# Mutating a minibinder against a DUF3168 protein

The starting design is a 79-residue helical minibinder that rests its second and fourth helices on a DUF3168 domain-containing protein from Hyphomicrobiales.

Target: MASPEAFDVIVDQIADRWTTTPVVFENDAFDLPETPAPFIYVEVFGDFFGQASIGDEPRDNNLWREGGQADFHVMTPNGTGSREARSLASQIAGLFRGQDIAGVSFLDASIGAGDPGRAFAGYYAMTATVNFERDE

Starting design: DDDDETVAELVEAVLRAAEESPTALWPFLAERVRRDPERALRKLARADREGLFGEFADLVRWQIDVLASLHARRERRRQ

Folding the sequences together gives this model.
Amino acid sequence: MASPEAFDVIVDQIADRWTTTPVVFENDAFDLPETPAPFIYVEVFGDFFGQASIGDEPRDNNLWREGGQADFHVMTPNGTGSREARSLASQIAGLFRGQDIAGVSFLDASIGAGDPGRAFAGYYAMTATVNFERDE
Amino acid sequence: DDDDETVAELVEAVLRAAEESPTALWPFLAERVRRDPERALRKLARADREGLFGEFADLVRWQIDVLASLHARRERRRQ
């Protein structure tokens, strides 16, 4: 699981900049509407936390870096094609990729068919994945 | 304040946005909550309890719940 600091940066960027759909996070309690409507489900993963610099003689002078990824699962109603899902995925990836936000560096993004860790009946998933790093 | 926008006026505006699309509804609700979170959420919750959103109640309630959760999360951090 990613650090609270990295997670909060993602939450704040979405709260401040995303205006198109609801966004929900893992472990949030909510009841989806009976008629499917577009939304984004976010999962944030920590991949590593380790020494980011090498070669300094006292090792405790090296930087320590957290790395992880954010999966933005764009959920759209089944049977409505994939264009809206691709558009939303591209838009939310664009809020992050290539930016340094509040001490978190958001790196490469990719978009592909999604497999969120929670099932959403009646929805098609398209996932934007953005890698990030944060130095301590 | 609340008196200048009646519950009826709020409900009419919400229903008009919801009728257009779920994606038209979200920015409308999000903007009101951003301006005055506690007042907006209270008025919306009251309207929902009174059944005023009709056929859109399910959609509106969900979006209200998402906004309330987001607000609560950010509020806890600021304290």
């Amino acid at each position: 699981m990613a650090s609270p600091e990295a997670f909060d940066v993602i939450v704040d960027q979405i709260a401040d900049r995303w205006t198109t759909t609801p966004v929900v996070f893992e472990n949030d309690a909510f009841d989806l509407p009976e008629t499917p409507a577009p939304f984004i489900y976010v999962e944030v993963f920590g991949d590593f936390f380790g020494q980011a610099s090498i070669g300094d003689e006292p090792r405790d002078n090296n930087l320590w870096r957290e790395g992880g990824q954010a999966d933005f699962h764009v959920m759209t109603p089944n049977g409505t094609g994939s264009r809206e899902a691709r558009s939303l995925a591209s838009q939310i990836a664009g809020l992050f990729r290539g930016q340094d936000i509040a001490g978190v560096s958001f790196l490469d993004a990719s978009i592909g068919a999604g497999d969120p860790g929670r099932a959403f009946a009646g929805y098609y998933a398209m996932t934007a994945t953005v890698n990030f790093e944060r130095d301590e | 304040d609340d008196d200048d926008e009646t519950v009826a006026e709020l409900v009419e505006a919400v229903l008009r946005a919801a009728e257009e699309s779920p994606t038209a509804l979200w920015p409308f609700l999000a903007e009101r909550v951003r301006r005055d979170p506690e007042r907006a959420l209270r008025k919306l919750a009251r309207a929902d309890r009174e059944g005023l959103f009709g056929e859109f109640a399910d959609l509106v309630r969900w979006q209200i719940d998402v906004l309330a959760s987001l607000h609560a999360r950010r509020e806890r951090r600021r304290q």

From helix 2, binder Trp26 lies along the target loop from Thr19 to Pro22. From helix 4, binder Trp62 and Val66 cover a nonpolar patch around target Pro22. Further along, binder Arg73, Arg74 and Arg77 pair with target aspartates.

All structures and outcomes here come from computer prediction, with nothing measured at the bench. Each candidate is built on the incumbent, the best design so far, and compared with it. Mutations are always in the binder.

## Methionine in place of Val66

This mutation is predicted to be very harmful. Valine sits against target Pro22 and Val24, while the methionine candidate has no reliable placement. The longer side chain may not fit a space suited to compact valine.

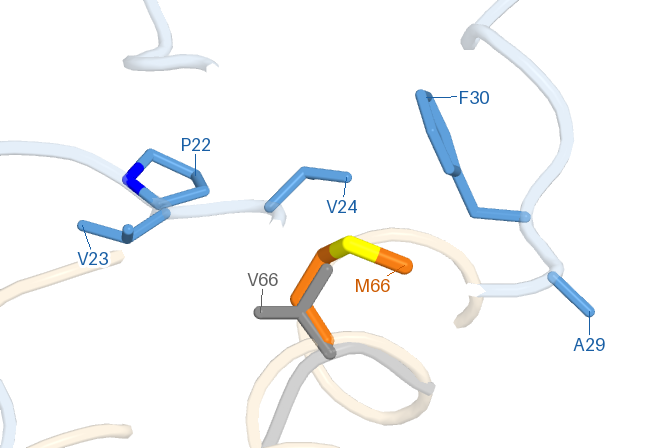
Methionine in place of Val66 near target Pro22 and Val24, with the old side chain gray, the new one orange and the target blue. In every panel, a dashed line is a polar contact in that particular model; only those that persist from model to model count as bonds in the text.

## Lysine in place of Trp26, valine in place of Trp62

The pair brings a large predicted loss. Trp26 covers target Thr19 to Pro22 and hydrogen-bonds to the Thr21 backbone; Trp62 meets target Pro22, Leu32, Pro33 and Phe39. Removing both rings probably strips away much of the buried surface, though their separate costs are unknown.

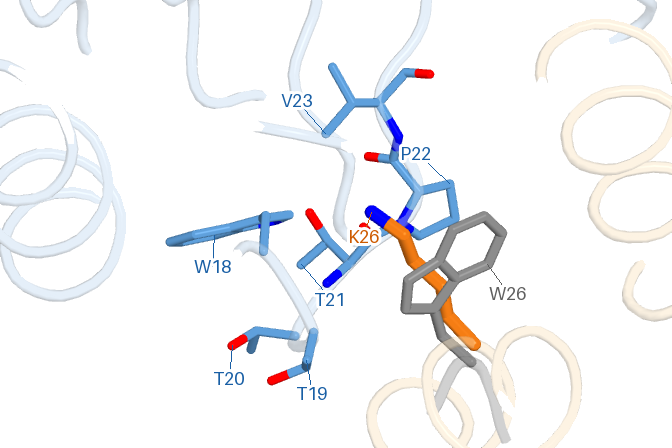
Lysine in place of Trp26 beside target Thr19 to Pro22, overlaid on the earlier design's pose.

## Aspartate in place of Arg74, tryptophan in place of Arg77

Together these are predicted to be harmful, leaving the binding mode uncertain. Arg74 forms salt bridges with target Asp12 and Asp16, and Arg77 with target Asp8 and Asp12. Neither replacement can do that, and aspartate would likely be repelled by this acidic helix.

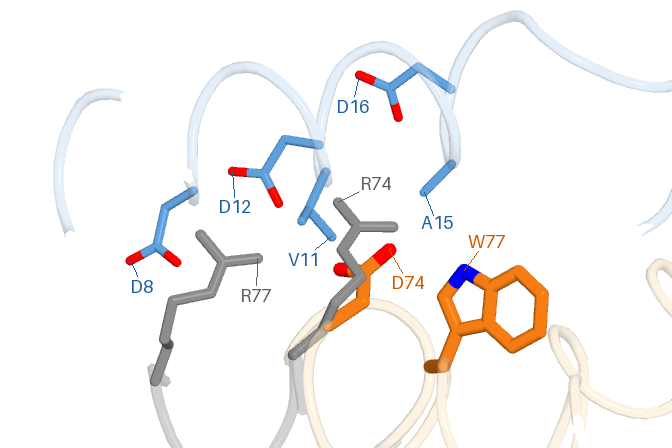
Aspartate in place of Arg74 and tryptophan in place of Arg77, near target Asp8, Asp12 and Asp16.

## Serine in place of Thr23, lysine in place of Asp58

A large loss is predicted. Thr23 only grazes the target, while Asp58 rests on target Pro33 and hydrogen-bonds to the Glu34 backbone. Lysine might seem a better neighbour for that glutamate, but no dependable complex emerges. Losing the backbone bond could matter, although serine may share the blame.

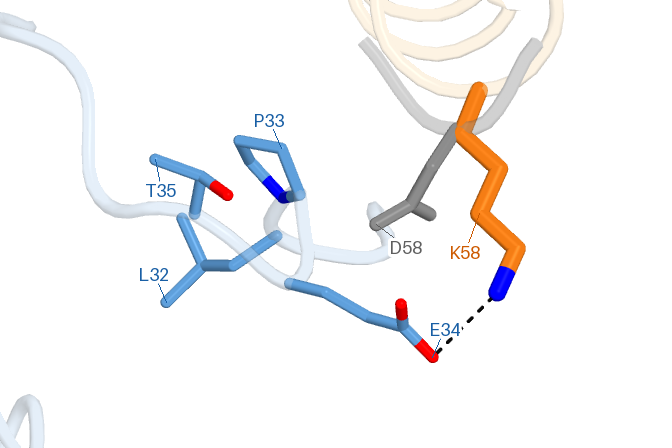
Lysine in place of Asp58, near target Pro33 and Glu34.

## Tryptophan in place of Leu59, isoleucine in place of Leu70

This candidate is a predicted loss. Leu59 brushes target Pro33 and Ala37, and Leu70 leans on target Ala15. Tryptophan adds bulk and isoleucine branches close to the helical backbone. Either could disturb the fit, but the model is too uncertain to say which.

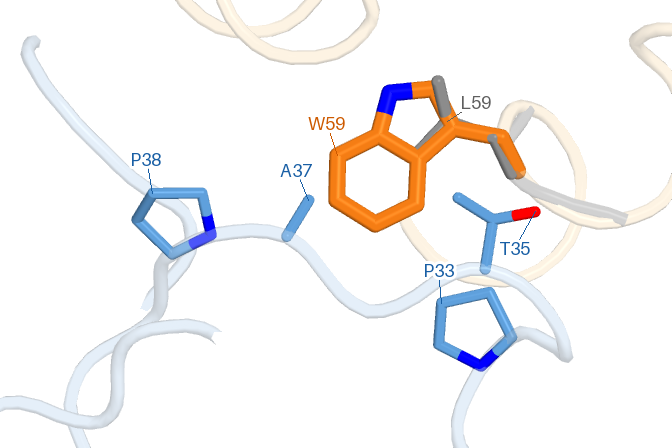
Tryptophan in place of Leu59, near target Pro33 and Ala37.

## Glutamine in place of Leu70

Glutamine is predicted to be harmless, and the incumbent stays. It gives up leucine's contact with target Ala15 and just skims target Val23; binder Arg74 also leaves Ala15. That bit of packing appears dispensable.

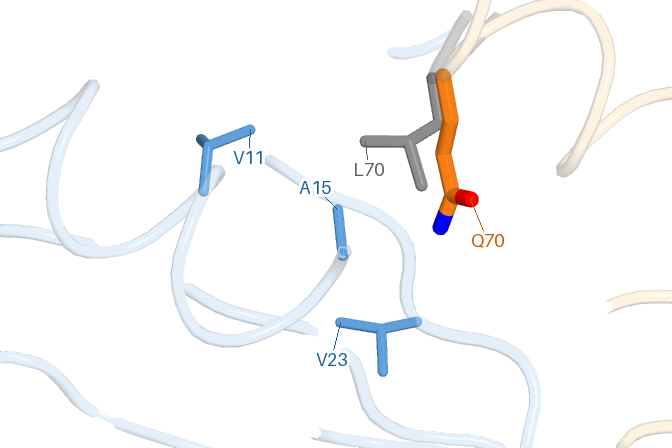
Glutamine in place of Leu70, near target Ala15 and Val23.

## Asparagine in place of Arg73

The prediction here is a loss. Arginine lies against target Phe7 and Val11 and forms a salt bridge with target Asp28. Asparagine yields no trustworthy pose, perhaps because it is short and a relatively poor helix former.

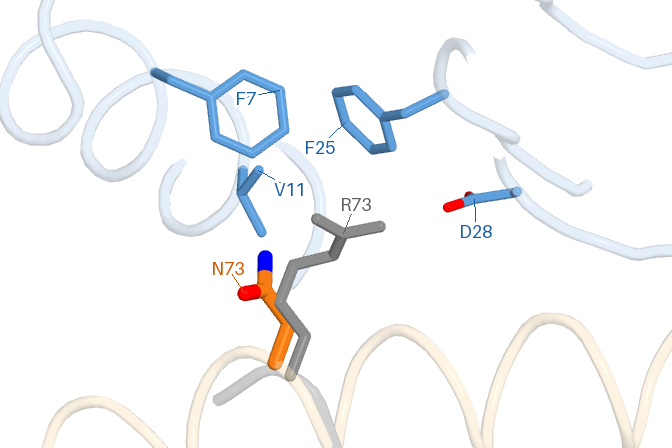
Asparagine in place of Arg73, near target Phe7, Val11 and Asp28.

## Tyrosine in place of Arg77

Tyrosine is predicted to be harmful. A neutral ring cannot replace arginine's salt bridges to target Asp8 and Asp12, which plausibly explains why the binder no longer docks convincingly.

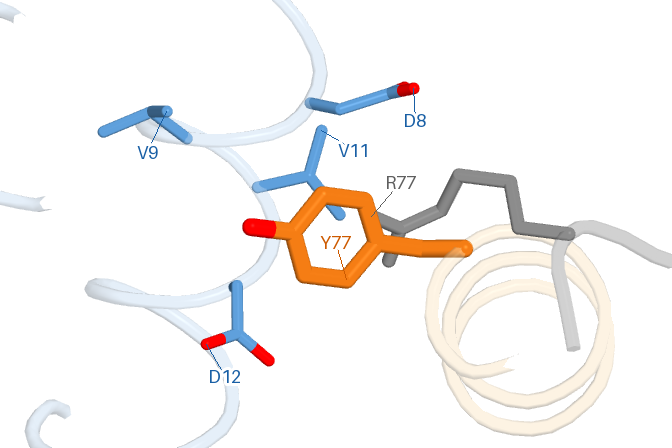
Tyrosine in place of Arg77, near target Asp8 and Asp12.

## Glycine in place of Asp58, arginine in place of Gln63

These two produce a large predicted loss and no clear pose. Glycine removes the side chain beside target Pro33 and Glu34 and may loosen helix 4. Arginine puts a bulky charge where glutamine touches target Pro22. Either could be responsible.

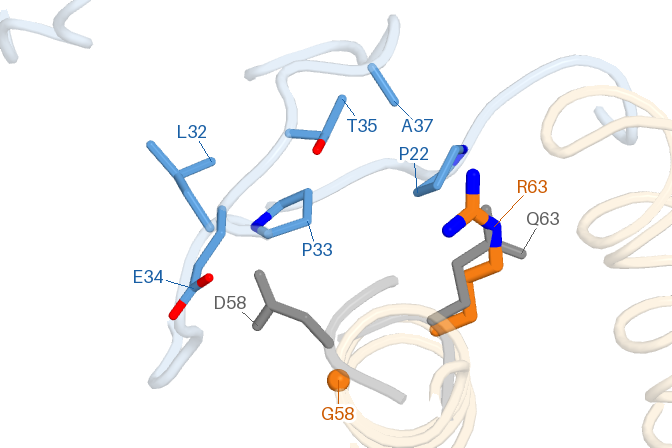
Glycine in place of Asp58 and arginine in place of Gln63, near target Pro22, Pro33 and Glu34.

## Tyrosine in place of Trp26

This mutation is predicted to be helpful and becomes the incumbent. Tyrosine keeps target Thr19, Thr21 and Pro22, but loses Thr20 and the backbone hydrogen bond. Binder Ala30 now reaches target Thr19.

Elsewhere, binder Pro22 leaves target Ala37, binder Val66 leaves target Val24, and binder Arg74 drops its bridge to target Asp12. The smaller ring may let helix 2 settle better, but the contacts alone do not explain the gain.

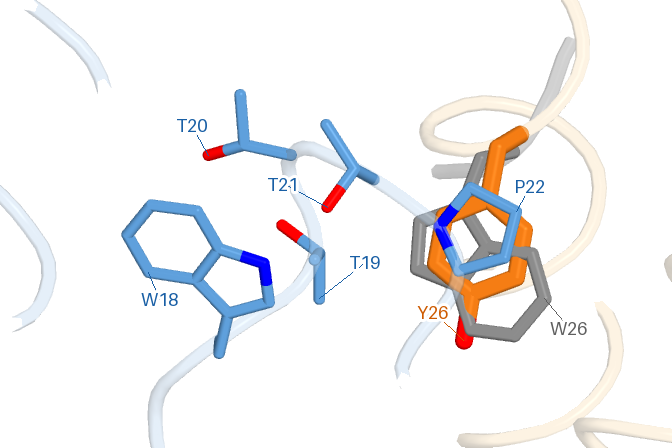
Tyrosine in place of Trp26, along target Thr19 to Pro22.

## Isoleucine in place of Thr23, leucine in place of Tyr26

The combination is predicted to be very harmful, with no credible docking. In the incumbent, Thr23 touches target Pro38, and Tyr26 covers target Thr19, Thr21 and Pro22. Leucine may lack the flat face this loop needs, though isoleucine's effect cannot be separated out.

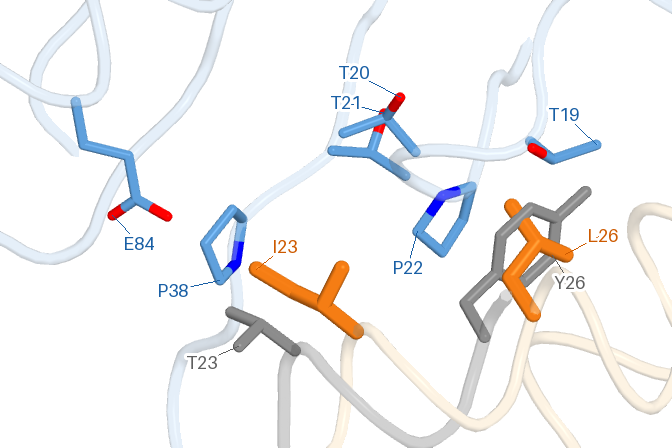
Isoleucine in place of Thr23 and leucine in place of Tyr26, near target Thr19 to Pro22 and Pro38.

## Phenylalanine in place of Trp62

Phenylalanine gives a large predicted gain and joins Tyr26 in the incumbent. It keeps tryptophan's contacts with target Pro22, Leu32, Pro33 and Phe39, and adds target Val24 and Phe30. Binder Arg73 also picks up target Phe25. A smaller, wholly nonpolar ring seems to nestle better into this hydrophobic patch.

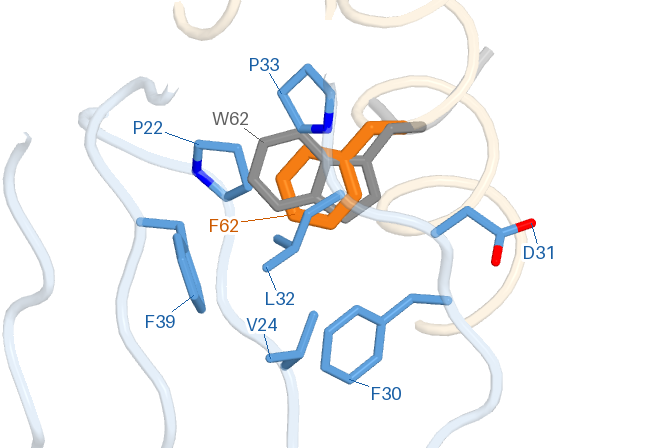
Phenylalanine in place of Trp62, among target Pro22, Val24, Phe30, Leu32, Pro33 and Phe39.

## Glutamine in place of Arg73

No real change is predicted, so arginine stays. Its packing on target Phe25 and bridge to target Asp28 give way to faint contacts with target Phe7, Val11 and Asp28, and binder Thr23 leaves target Pro38. Glutamine may fare better than asparagine because it is longer and suits helices, or because the improved incumbent is more forgiving.

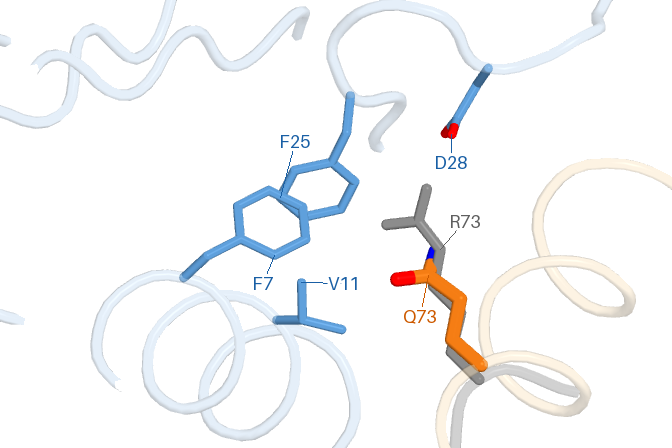
Glutamine in place of Arg73, near target Phe7, Val11, Phe25 and Asp28.

## Leucine in place of Pro22

Here the predicted loss is large. Binder Pro22 makes only glancing contact with target Ala37, too little to explain why the pose becomes unreliable. Proline may shape the start of helix 2, or leucine may crowd the target.

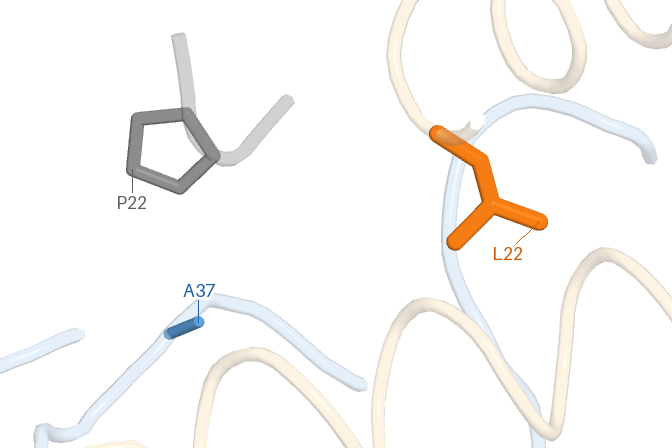
Leucine in place of binder Pro22 near target Ala37, overlaid on the earlier design's pose.

## Leucine in place of Tyr26, phenylalanine in place of Arg74

This pair is predicted to be very harmful and cannot be placed with confidence. It removes both the ring on the target's threonine loop and the salt bridges to target Asp12 and Asp16. Leucine at 26 has now appeared in two large predicted losses, which is suggestive, but never alone.

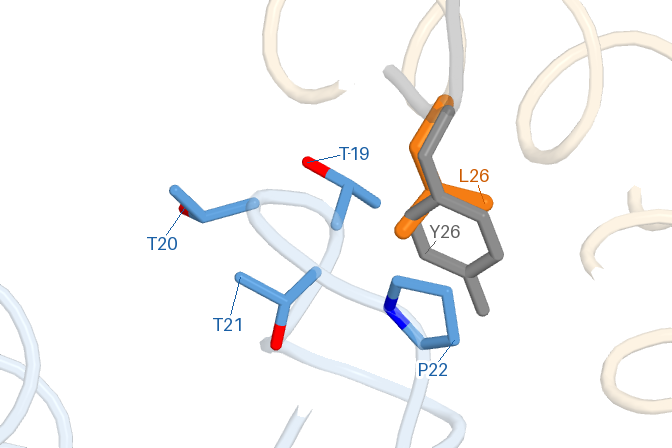
Leucine in place of Tyr26, beside target Thr19 to Pro22.

## Glutamate in place of Ala30

Glutamate is predicted to be harmless and is not kept. Like alanine, it touches target Thr19, so this spot seems to have room to spare. Binder Tyr26 gains target Thr20, and binder Arg74 leaves target Ala15. Binder Arg73 trades target Phe25 and Asp28 for packing and a backbone hydrogen bond at target Asp8.

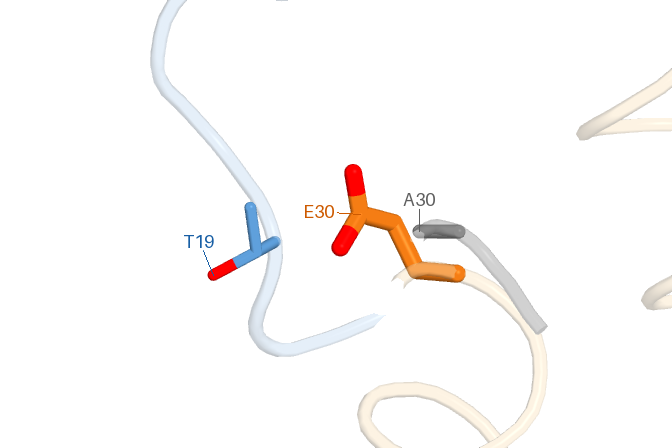
Glutamate in place of Ala30, next to target Thr19.

## Glutamate in place of Arg73

The charge reversal is predicted to be harmless, leaving the incumbent unchanged. The contacts with target Phe25 and Asp28 vanish, and glutamate sits near the like charge of target Asp8, while binder Pro22 regains target Ala37. As with glutamine, the salt bridge looks optional in this design.

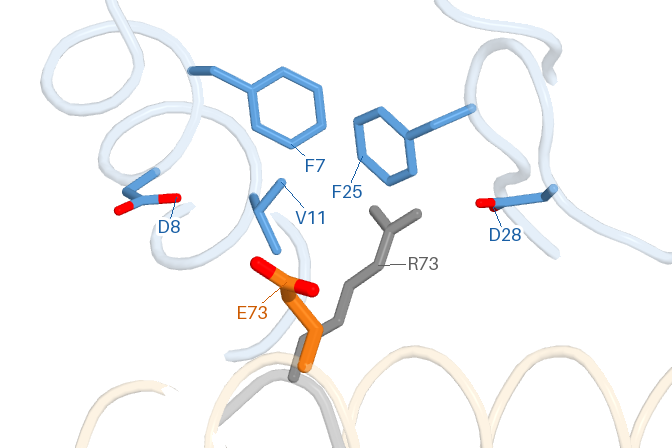
Glutamate in place of Arg73, near target Asp8, Phe25 and Asp28.

## Tyrosine in place of Pro27, threonine in place of Ser69

The pair is predicted to be helpful, and both mutations are kept. Proline touches target Thr20, whereas tyrosine lies on target Thr19. Serine has no stable target contact, and threonine just reaches target Asp28. Binder Pro22 regains target Ala37, and binder Arg73 leaves target Phe25. Another ring on the loop or a more regular helix 2 could explain the gain, but neither mutation is tested alone.

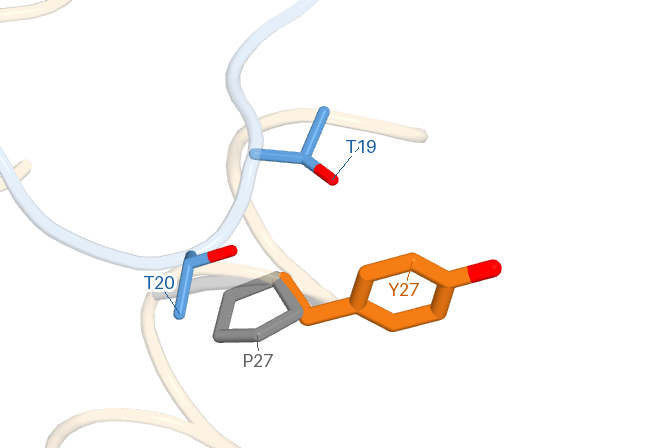
Tyrosine in place of Pro27, beside target Thr19 and Thr20.

## What this target wants from a binder

The best design carries Tyr26, Tyr27, Phe62 and Thr69. It has a confidently modelled interface and a large predicted gain over the start.

Final design: DDDDETVAELVEAVLRAAEESPTALYYFLAERVRRDPERALRKLARADREGLFGEFADLVRFQIDVLATLHARRERRRQ

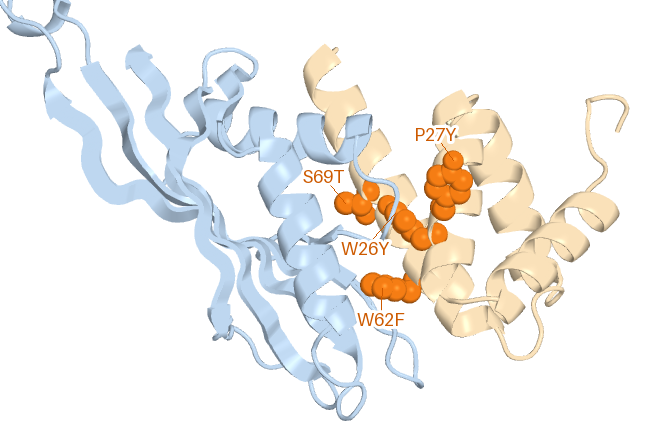
The final complex, with the target pale blue, the binder pale orange and the side chains that differ from the start as orange spheres.

The predictions favor two moderately sized aromatic anchors on the binder: phenylalanine at 62, against target Pro22, Phe30, Leu32, Pro33 and Phe39, and tyrosine at 26, along target Thr19 to Pro22. Each outdoes tryptophan. Binder Tyr27 and Thr69 are favored as a pair.

Around these, the predictions favor keeping binder Pro22 and compact Val66, and avoiding leucine and methionine in their respective places. They also favor arginine over tyrosine at binder position 77, facing the target's acidic helix. Binder Arg74, Asp58 and a ring at 26 look worth preserving, though they are only ever removed alongside another mutation.

There is more predicted freedom at binder positions 30, 70 and 73. Position 30 accepts glutamate, 70 accepts glutamine, and 73 accepts either in the improved design, although asparagine there is a predicted loss in the starting one.